Fitting a minibinder to a DNA methyltransferase from Cohnella

The site in question offers a binder almost no charge to pair with. Its helix, strands and loops present mostly aliphatic side chains, along with glycines, cysteines, a tryptophan and the polar groups of the backbone. The chemical problem is how to recognize such a surface specifically. The target is a DNA (cytosine-5-)-methyltransferase from Cohnella sp. AR92, possibly just one domain of it, and the binder is an 80-residue helical miniprotein.

Target sequence: MKALSLFSGIGGIDLACEWAGIETVAFCEREPFPQQVLKKHWPHVPIYDDVCTLTKERLEADGIGTIDLIHGGYPCQPYSLYGEREGAEDDRALWPEVCRLIETIRPSCFLV

Starting binder: QMSQEEVAKKIILGAIKYALANPSEESMQQAVEWIKEALAAMGYHNMSEKEIKKKLKKAMKEGGGNPEEVAKKFFESLKQ

Predicted complex (target, then binder):
């Protein structure tokens, strides 16, 4: 089973995936420090830095064809009643991009 | 074809295998964090890390060194 990891952080869930026999074939993680941690643990796995620009076509151009699972962190709550955004935790505004990736890649399963 | 629930359970089994292979408080805490994320995908959004750790430790005691038996005991405890 091959997975695309969205909002990967330092790759915590991806390590659990390896223990489960699930191979992560691509990461999408915006922040530089988590990217450095991912590169250290998975030096041969590509890391994409923006879910908004990631496409099936980019994955294919990089030699990634089969993706059985797309997983990400649990979707964030909607914006608060006060309309505030807090720090870099803006994943809830990116839900349409996650849906686009699921609809275009058509994995066998997704956990988002 | 695996359902979301089946995949989440597979990931939880992976976390259990990790904790059993690496018996330390640090590895237990790491496995609990992974389990919490996977449980959210199964609809268990409000389970605290303390609750997860308690149920996992009980399941490990009852299931011994067999990851599949530990996972079975852990999932049974979620129905309570």
């Amino acid at each position: 089973m091959k997975a695309l990891s969205l909002f990967s952080g330092i790759g915590g869930i991806d390590l659990a995936c390896e223990w489960a026999g699930i191979e992560t074939v691509a990461f999408c993680e915006r922040e530089p420090f988590p990217q450095q941690v991912l590169k250290k643990h998975w030096p041969h796995v590509p890391i994409y830095d923006d879910v908004c620009t990631l496409t099936k076509e980019r994955l294919e151009a990089d030699g990634i064809g089969t993706i059985d699972l797309i997983h990400g962190g649990y979707p964030c709550q909607p914006y608060s009643l006060y309309g505030e955004r807090e720090g870099a935790e803006d994943d809830r505004a990116l839900w349409p991009e996650v849906c686009r990736l699921i609809e275009t890649i058509r994995p066998s399963c997704f956990l988002v | 074809q695996m359902s979301q629930e089946e995949v989440a359970k597979k990931i939880i089994l992976g976390a259990i295998k990790y904790a059993l292979a690496n018996p330390s408080e640090e590895s237990m805490q790491q496995a609990v964090e992974w389990i919490k994320e996977a449980l959210a995908a199964m609809g268990y959004h409000n389970m605290s890390e303390k609750e997860i750790k308690k149920k996992l430790k009980k399941a490990m005691k009852e299931g011994g060194g067999n990851p599949e038996e530990v996972a079975k005991k852990f999932f049974e405890s979620l129905k309570q």

Nothing here is measured: every structure and every effect on binding is a model's prediction.

At the start, the binder's first helix runs across the site. Its Gln4 and Val7 sit against the target's Cys109 and Leu111, its Lys10 and Ile11 meet the target's Ala20 and Cys17 respectively, and its Tyr18 and Ala21 reach the target's Trp19. The second helix contributes Trp34 and Ala41. Each variant is built from, and compared with, the best design so far, called the parent. Substitutions always refer to the binder.

Variant 1. Put simply, Q29R with A41K is predicted to make this binder stick to the target much more tightly. Both lie in the second helix. Position 29 has no lasting contact with the target as either glutamine or arginine. At position 41, alanine rests against the target's Leu111, while lysine keeps that contact and adds a hydrogen bond to the backbone of the target's Gly72. Lysine suits such a spot because its hydrocarbon stem can lie along a leucine while its amino group reaches a carbonyl. This is a plausible source of the gain, though the substitutions are not tested separately. Both are carried forward.

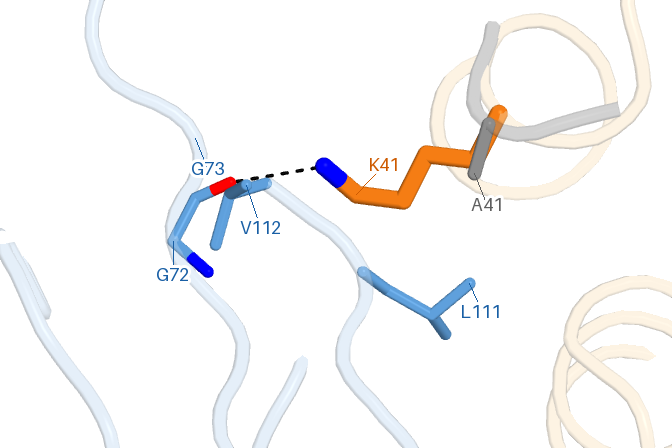
A41K beside the target's Gly72, Gly73, Leu111 and Val112, with the old side chain in gray, the new one in orange and target residues in blue. Dashes in these pictures mark polar contacts in a single prediction; the text goes by what most predictions agree on, which may be fewer bonds.

Variant 2. The E33S and G63A variant's predicted affinity, compared with that of the parent, is higher. Position 33 is in the second helix and position 63 in the third, and neither engages the target consistently before or after, so contacts do not explain the gain. Alanine generally favors a helix more than glycine does, which might steady the binder's fold, but that is conjecture. Both substitutions join the parent.

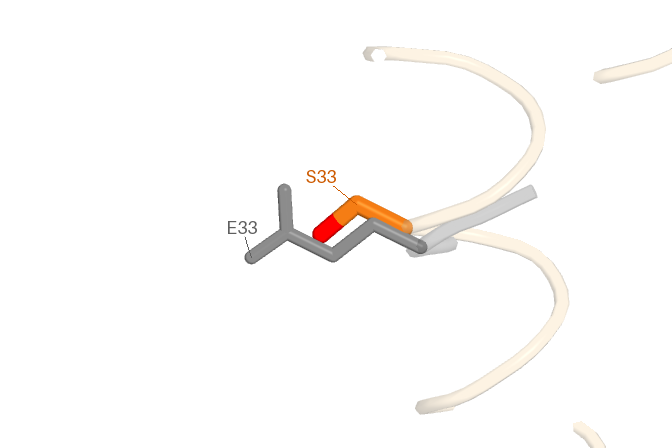
E33S, with no target residue near enough to be drawn.

Variant 3. The binder with S3L and A21I is a far weaker predicted hit than the parent. In the binder's opening loop, Ser3 only grazes the target's Cys109, whereas Leu3 settles against the target's Ser108. In the first helix, Ile21 touches the target's Trp19 as Ala21 does. The losses appear elsewhere: the binder's Met2 leaves the target's Met1, and the binder's Lys10 loses both its hydrogen bond and its packing with the target's Ala20. Extra bulk at one or both ends of the helix may shift how it sits. The parent is kept.

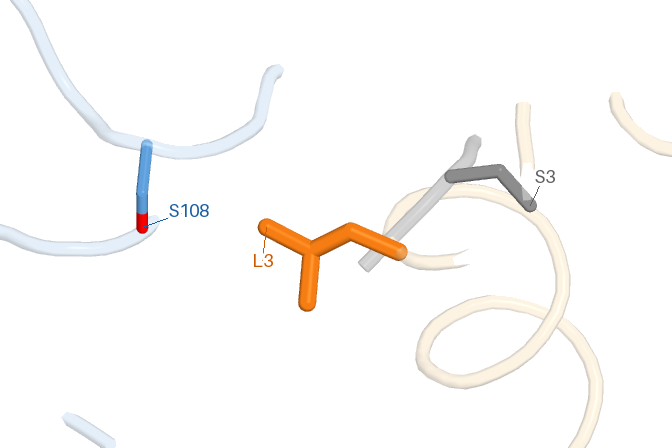
S3L next to the target's Ser108.

Variant 4. In terms of predicted binding, Q4I with K17L is a large step backward from the parent. Both are in the first helix. Ile4 preserves the packing of Gln4 against the target's Cys109 and Leu111, but the hydrogen bond to the backbone of the target's Phe110 disappears. Leu17, like Lys17, lies against the target's Trp19, though without a positive charge. An isoleucine side chain cannot hydrogen-bond to an exposed strand edge, and the lost bond, the lost charge or both could account for the drop. Neither substitution is adopted.

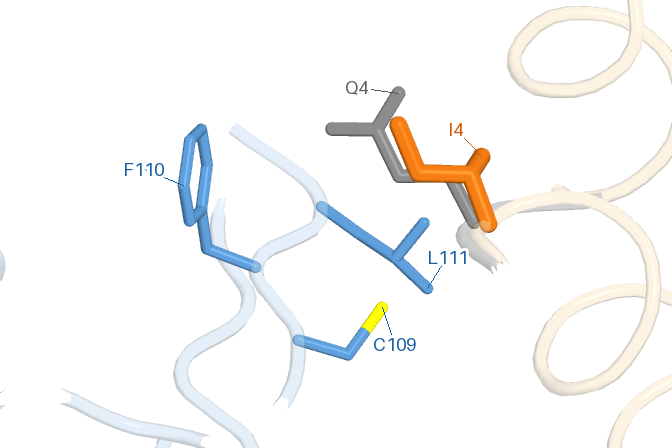
Q4I with the target's Cys109, Phe110 and Leu111.

Variant 5. Modelled binding strength for the V7L and Y18I variant is far lower than for the parent. In the first helix, Leu7 retains the contacts of Val7 with the target's Leu69, Cys109 and Leu111 but loses Met1. Further along, Ile18 retains those of Tyr18 with the target's Leu15 and Trp19 and adds Ala16. Meanwhile the binder's Gln4 comes away from the target's Cys109, and the binder's Trp34 from the target's Leu15 and Ala16. The new side chains are hydrophobic, like the site, but their shapes seem to disturb their neighbors' fit. The parent stands.

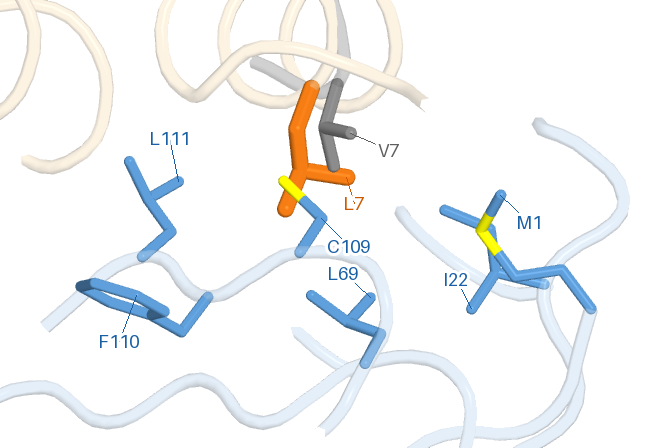
V7L among the target's Met1, Ile22, Leu69, Cys109, Phe110 and Leu111.

Variant 6. Put simply, I11V is expected to make this binder stick less tightly. Ile11, in the middle of the first helix, packs against the target's Ile13 and Cys17. Valine is one carbon smaller and only brushes these residues, along with the target's Ala16 and Ile22. Since this is the only substitution, the likely lesson is that the hydrophobic patch needs isoleucine's full reach. Ile11 stays.

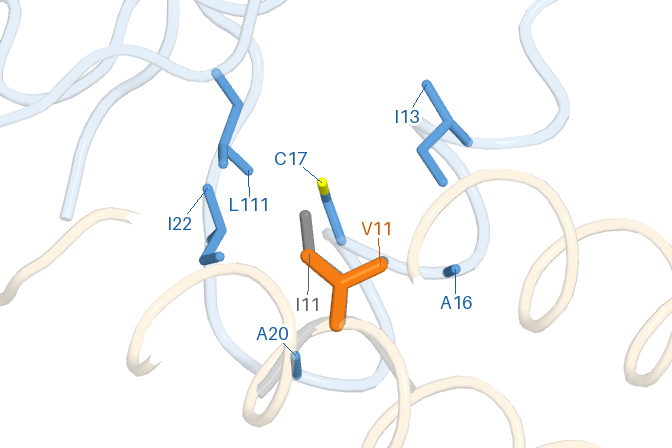
I11V facing the target's Ile13, Ala16, Cys17, Ala20, Ile22 and Leu111.

Variant 7. The M2L and I11T variant's computed affinity, compared with that of the parent, is much lower. In the parent, Met2 of the opening loop rests on the target's Met1, and Ile11 on the target's Ile13 and Cys17. The variant has no reliable bound arrangement, so its contacts cannot be read. Threonine is about as small as valine and also brings a hydroxyl to a nonpolar patch, which makes it a reasonable suspect, although M2L may contribute. Both are discarded.

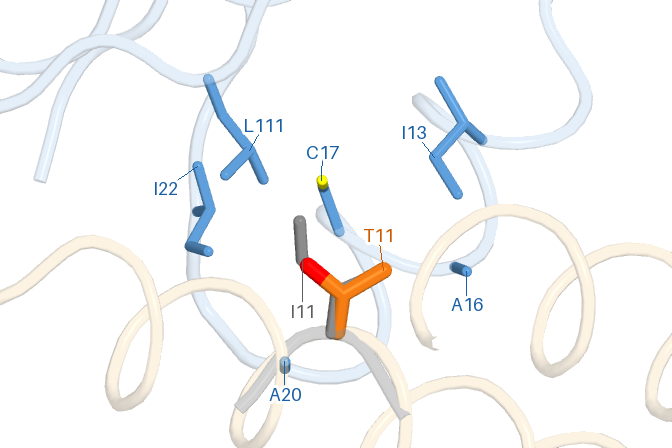
I11T facing the target's Ile13, Ala16, Cys17, Ala20, Ile22 and Leu111.

Variant 8. The binder with M2G and V7R is predicted to be a far weaker hit than the parent. The model cannot place it on the target with confidence. Glycine removes the side chain that meets the target's Met1. Arginine puts a long, charged group where Val7 nestles among the target's Met1, Leu69, Cys109 and Leu111, with no acidic partner among them. Crowding at position 7 would also fit the leucine result, but neither variant isolates that position. The parent is unchanged.

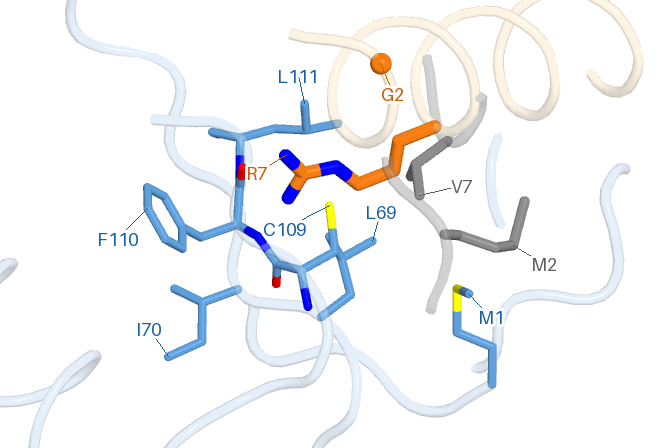
V7R and M2G laid onto the parent's pose, with the target's Met1, Leu69, Ile70, Cys109, Phe110 and Leu111.

Variant 9. In terms of computed binding, K17E is a major step backward from the parent. Lys17 of the first helix lies against the target's Trp19, and with glutamate there no convincing complex emerges. The electron-rich face of a tryptophan ring favors a nearby cation and makes a poor partner for a carboxylate. A need for positive charge would also fit the decline seen when Leu17 is present, though this remains an inference. Lys17 is retained.

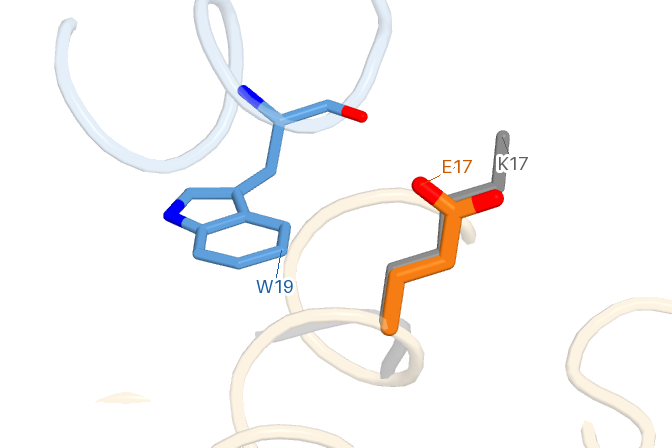
K17E laid onto the parent's pose, beside the target's Trp19.

Variant 10. Predicted binding strength for the K10R and Y18W variant is about level with the parent's. Lys10 hydrogen-bonds to the backbone of the target's Ala20 and packs against Ala20 and Ile22. Arg10 keeps the bond and the Ile22 contact, adds a bond to the backbone of the target's Gly21, and gives up the packing on Ala20. Trp18 covers the target's Leu15 and Trp19 just as Tyr18 does. Each of these first-helix substitutions preserves its chemical class, which may be why the pair is tolerated. An added hydrogen bond need not bring a net gain, and neither is carried forward.

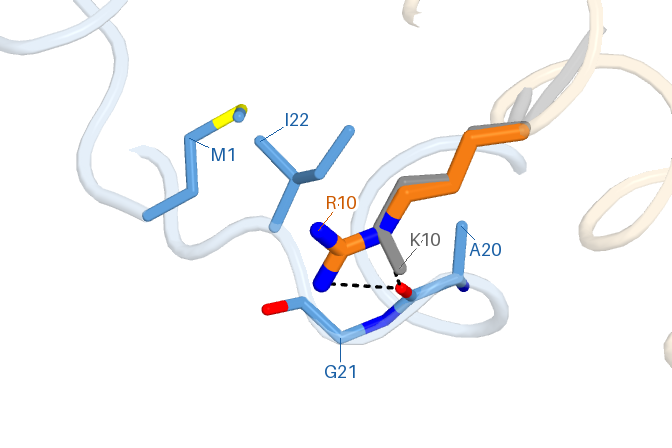
K10R with the target's Met1, Ala20, Gly21 and Ile22.

Variant 11. Put simply, G14A is predicted to make this binder stick far less tightly. Gly14, in the first helix, makes only glancing contact with the target's Ala16, Trp19 and Ala20, yet the alanine variant yields no trustworthy bound model. Glycine probably lets the binder and target helices approach so closely that even a methyl group has no room. A position with little contact can therefore matter greatly, and Gly14 remains.

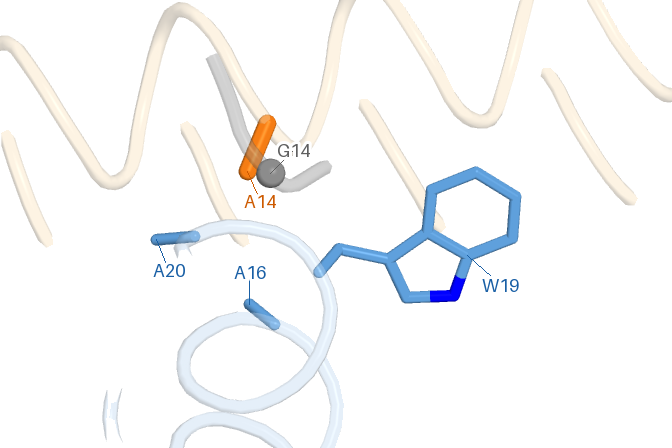
G14A opposite the target's Ala16, Trp19 and Ala20.

Variant 12. The M42I variant's modelled affinity, compared with that of the parent, is higher. Met42, in the second helix, has no persistent contact with the target, while Ile42 lightly touches the target's Leu111. So faint a contact is at most a partial explanation. The stiffer, branched side chain may also firm up the binder's own packing next to Lys41. This variant becomes the parent.

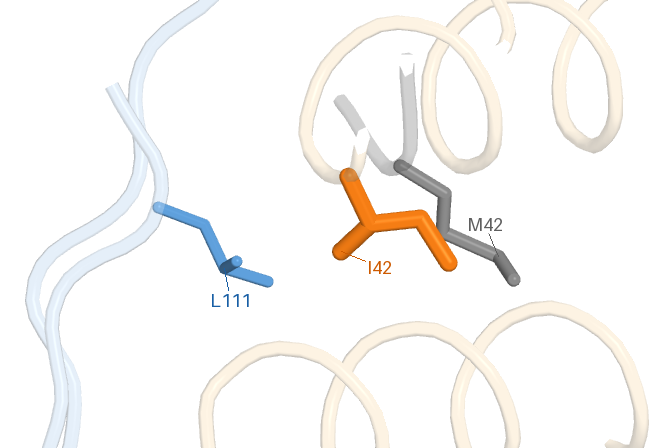
M42I near the target's Leu111.

Variant 13. The binder with A15K and A21L is a much weaker computed hit than the parent. In the parent's first helix, Ala15 skims the target's Ala16, and Ala21 rests on the target's Trp19. With both enlarged, the model finds no dependable placement. Lys15 may crowd the closely approaching helices next to Gly14, and Leu21 is another bulky residue at a position where isoleucine also accompanies a large loss. Their shares cannot be separated, and both alanines stay.

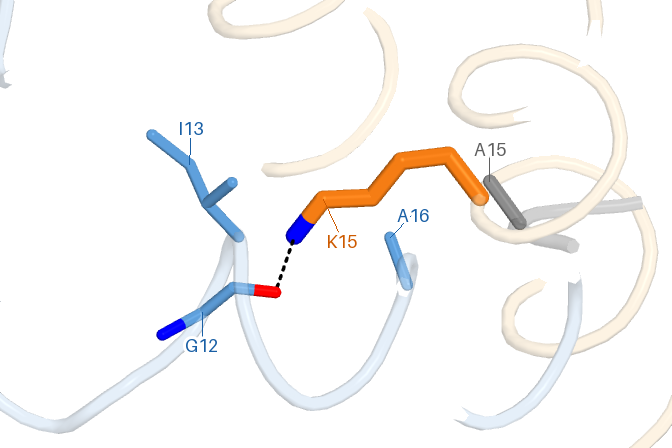
A15K with the target's Gly12, Ile13 and Ala16.

Variant 14. In terms of predicted binding, Q4R with M47F is neither a clear gain nor a clear loss relative to the parent. Arg4 reproduces what Gln4 does, packing against the target's Cys109 and Leu111 and hydrogen-bonding to the backbone of Phe110. Position 47, in a binder loop, makes no regular contact with the target as either residue. Read alongside the isoleucine variant, this suggests that position 4 wants a long side chain with a hydrogen-bond donor, charged or not. The parent is kept.

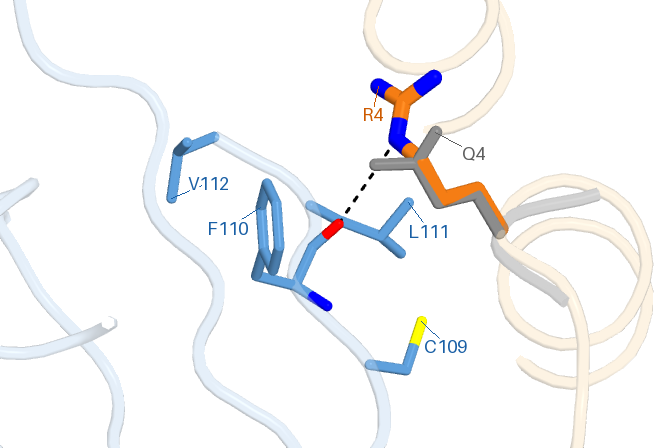
Q4R along the target's Cys109, Phe110, Leu111 and Val112.

Variant 15. Expected binding strength for the A19L and P67A variant is roughly level with the parent's. Position 19 is in the binder's first helix and position 67 in its fourth, and neither holds a contact with the target before or after. Extra bulk in the first helix thus seems acceptable where it stays clear of the interface. Neither substitution is taken up.

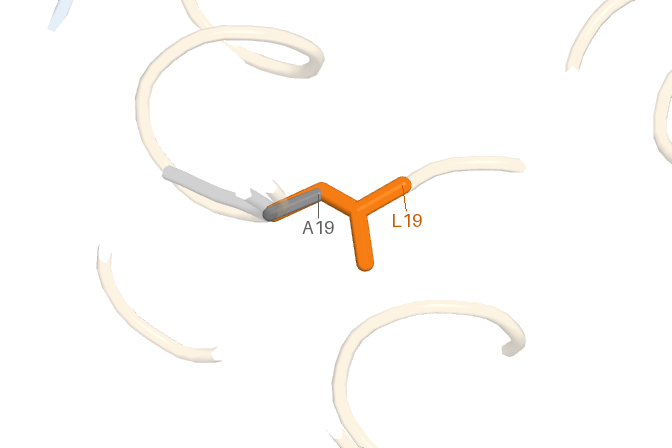
A19L, with no target residue within drawing distance.

Variant 16. Put simply, A8S with I11E is predicted to make this binder stick much less tightly. In this parent, Ala8 just reaches the target's Leu111 and Ile11 packs against the target's Cys17, while the variant's bound position is too uncertain to assign contacts. Both substitutions add polarity to the nonpolar face of the first helix. Burying a carboxylate at position 11 is probably costly, in keeping with the valine and threonine results, though Ser8 may share the blame. Both are dropped.

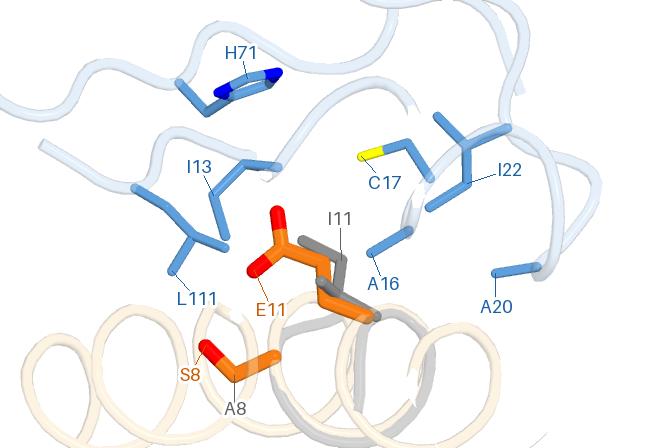
I11E and A8S laid onto the parent's pose, with the target's Ile13, Ala16, Cys17, Ala20, Ile22, His71 and Leu111.

The best design overall is variant 12, which carries Q29R, E33S, A41K, M42I and G63A. Its interface is modelled with confidence, and it is predicted to bind far better than the starting design.

Final binder: QMSQEEVAKKIILGAIKYALANPSEESMRQAVSWIKEALAKIGYHNMSEKEIKKKLKKAMKEAGGNPEEVAKKFFESLKQ

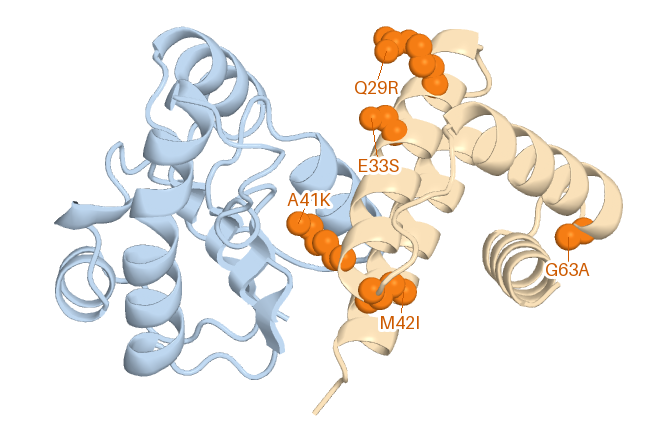
The whole final complex, with the target in pale blue, the binder in pale orange and the side chains that differ from the start as orange spheres.

For this target, the predictions favor a closely fitted hydrophobic center on the binder's first helix. That means isoleucine at position 11 against the target's Cys17, glycine at 14 and, less certainly, valine at 7 against the target's Leu69, Cys109 and Leu111. Around the target's Trp19 they favor lysine at 17 and, on the evidence of paired substitutions, an aromatic ring at 18 and alanine at 21. The binder's Trp34 covers the target's Gly12, Leu15 and Ala16, although no variant tests its importance.

Around that center, the predictions favor long side chains that pack with their stems and donate hydrogen bonds to the target's backbone: glutamine or arginine at 4 for Phe110, lysine or arginine at 10 for Ala20, and lysine at 41 for Gly72. Isoleucine is preferred to methionine at 42. The clearest things to avoid are a smaller side chain at 11, even a methyl group at 14 and a negative charge at 17. Paired substitutions also argue against polarity at 11, added bulk at 7, 15 or 21, and trading the donor at 4 for a purely hydrophobic residue.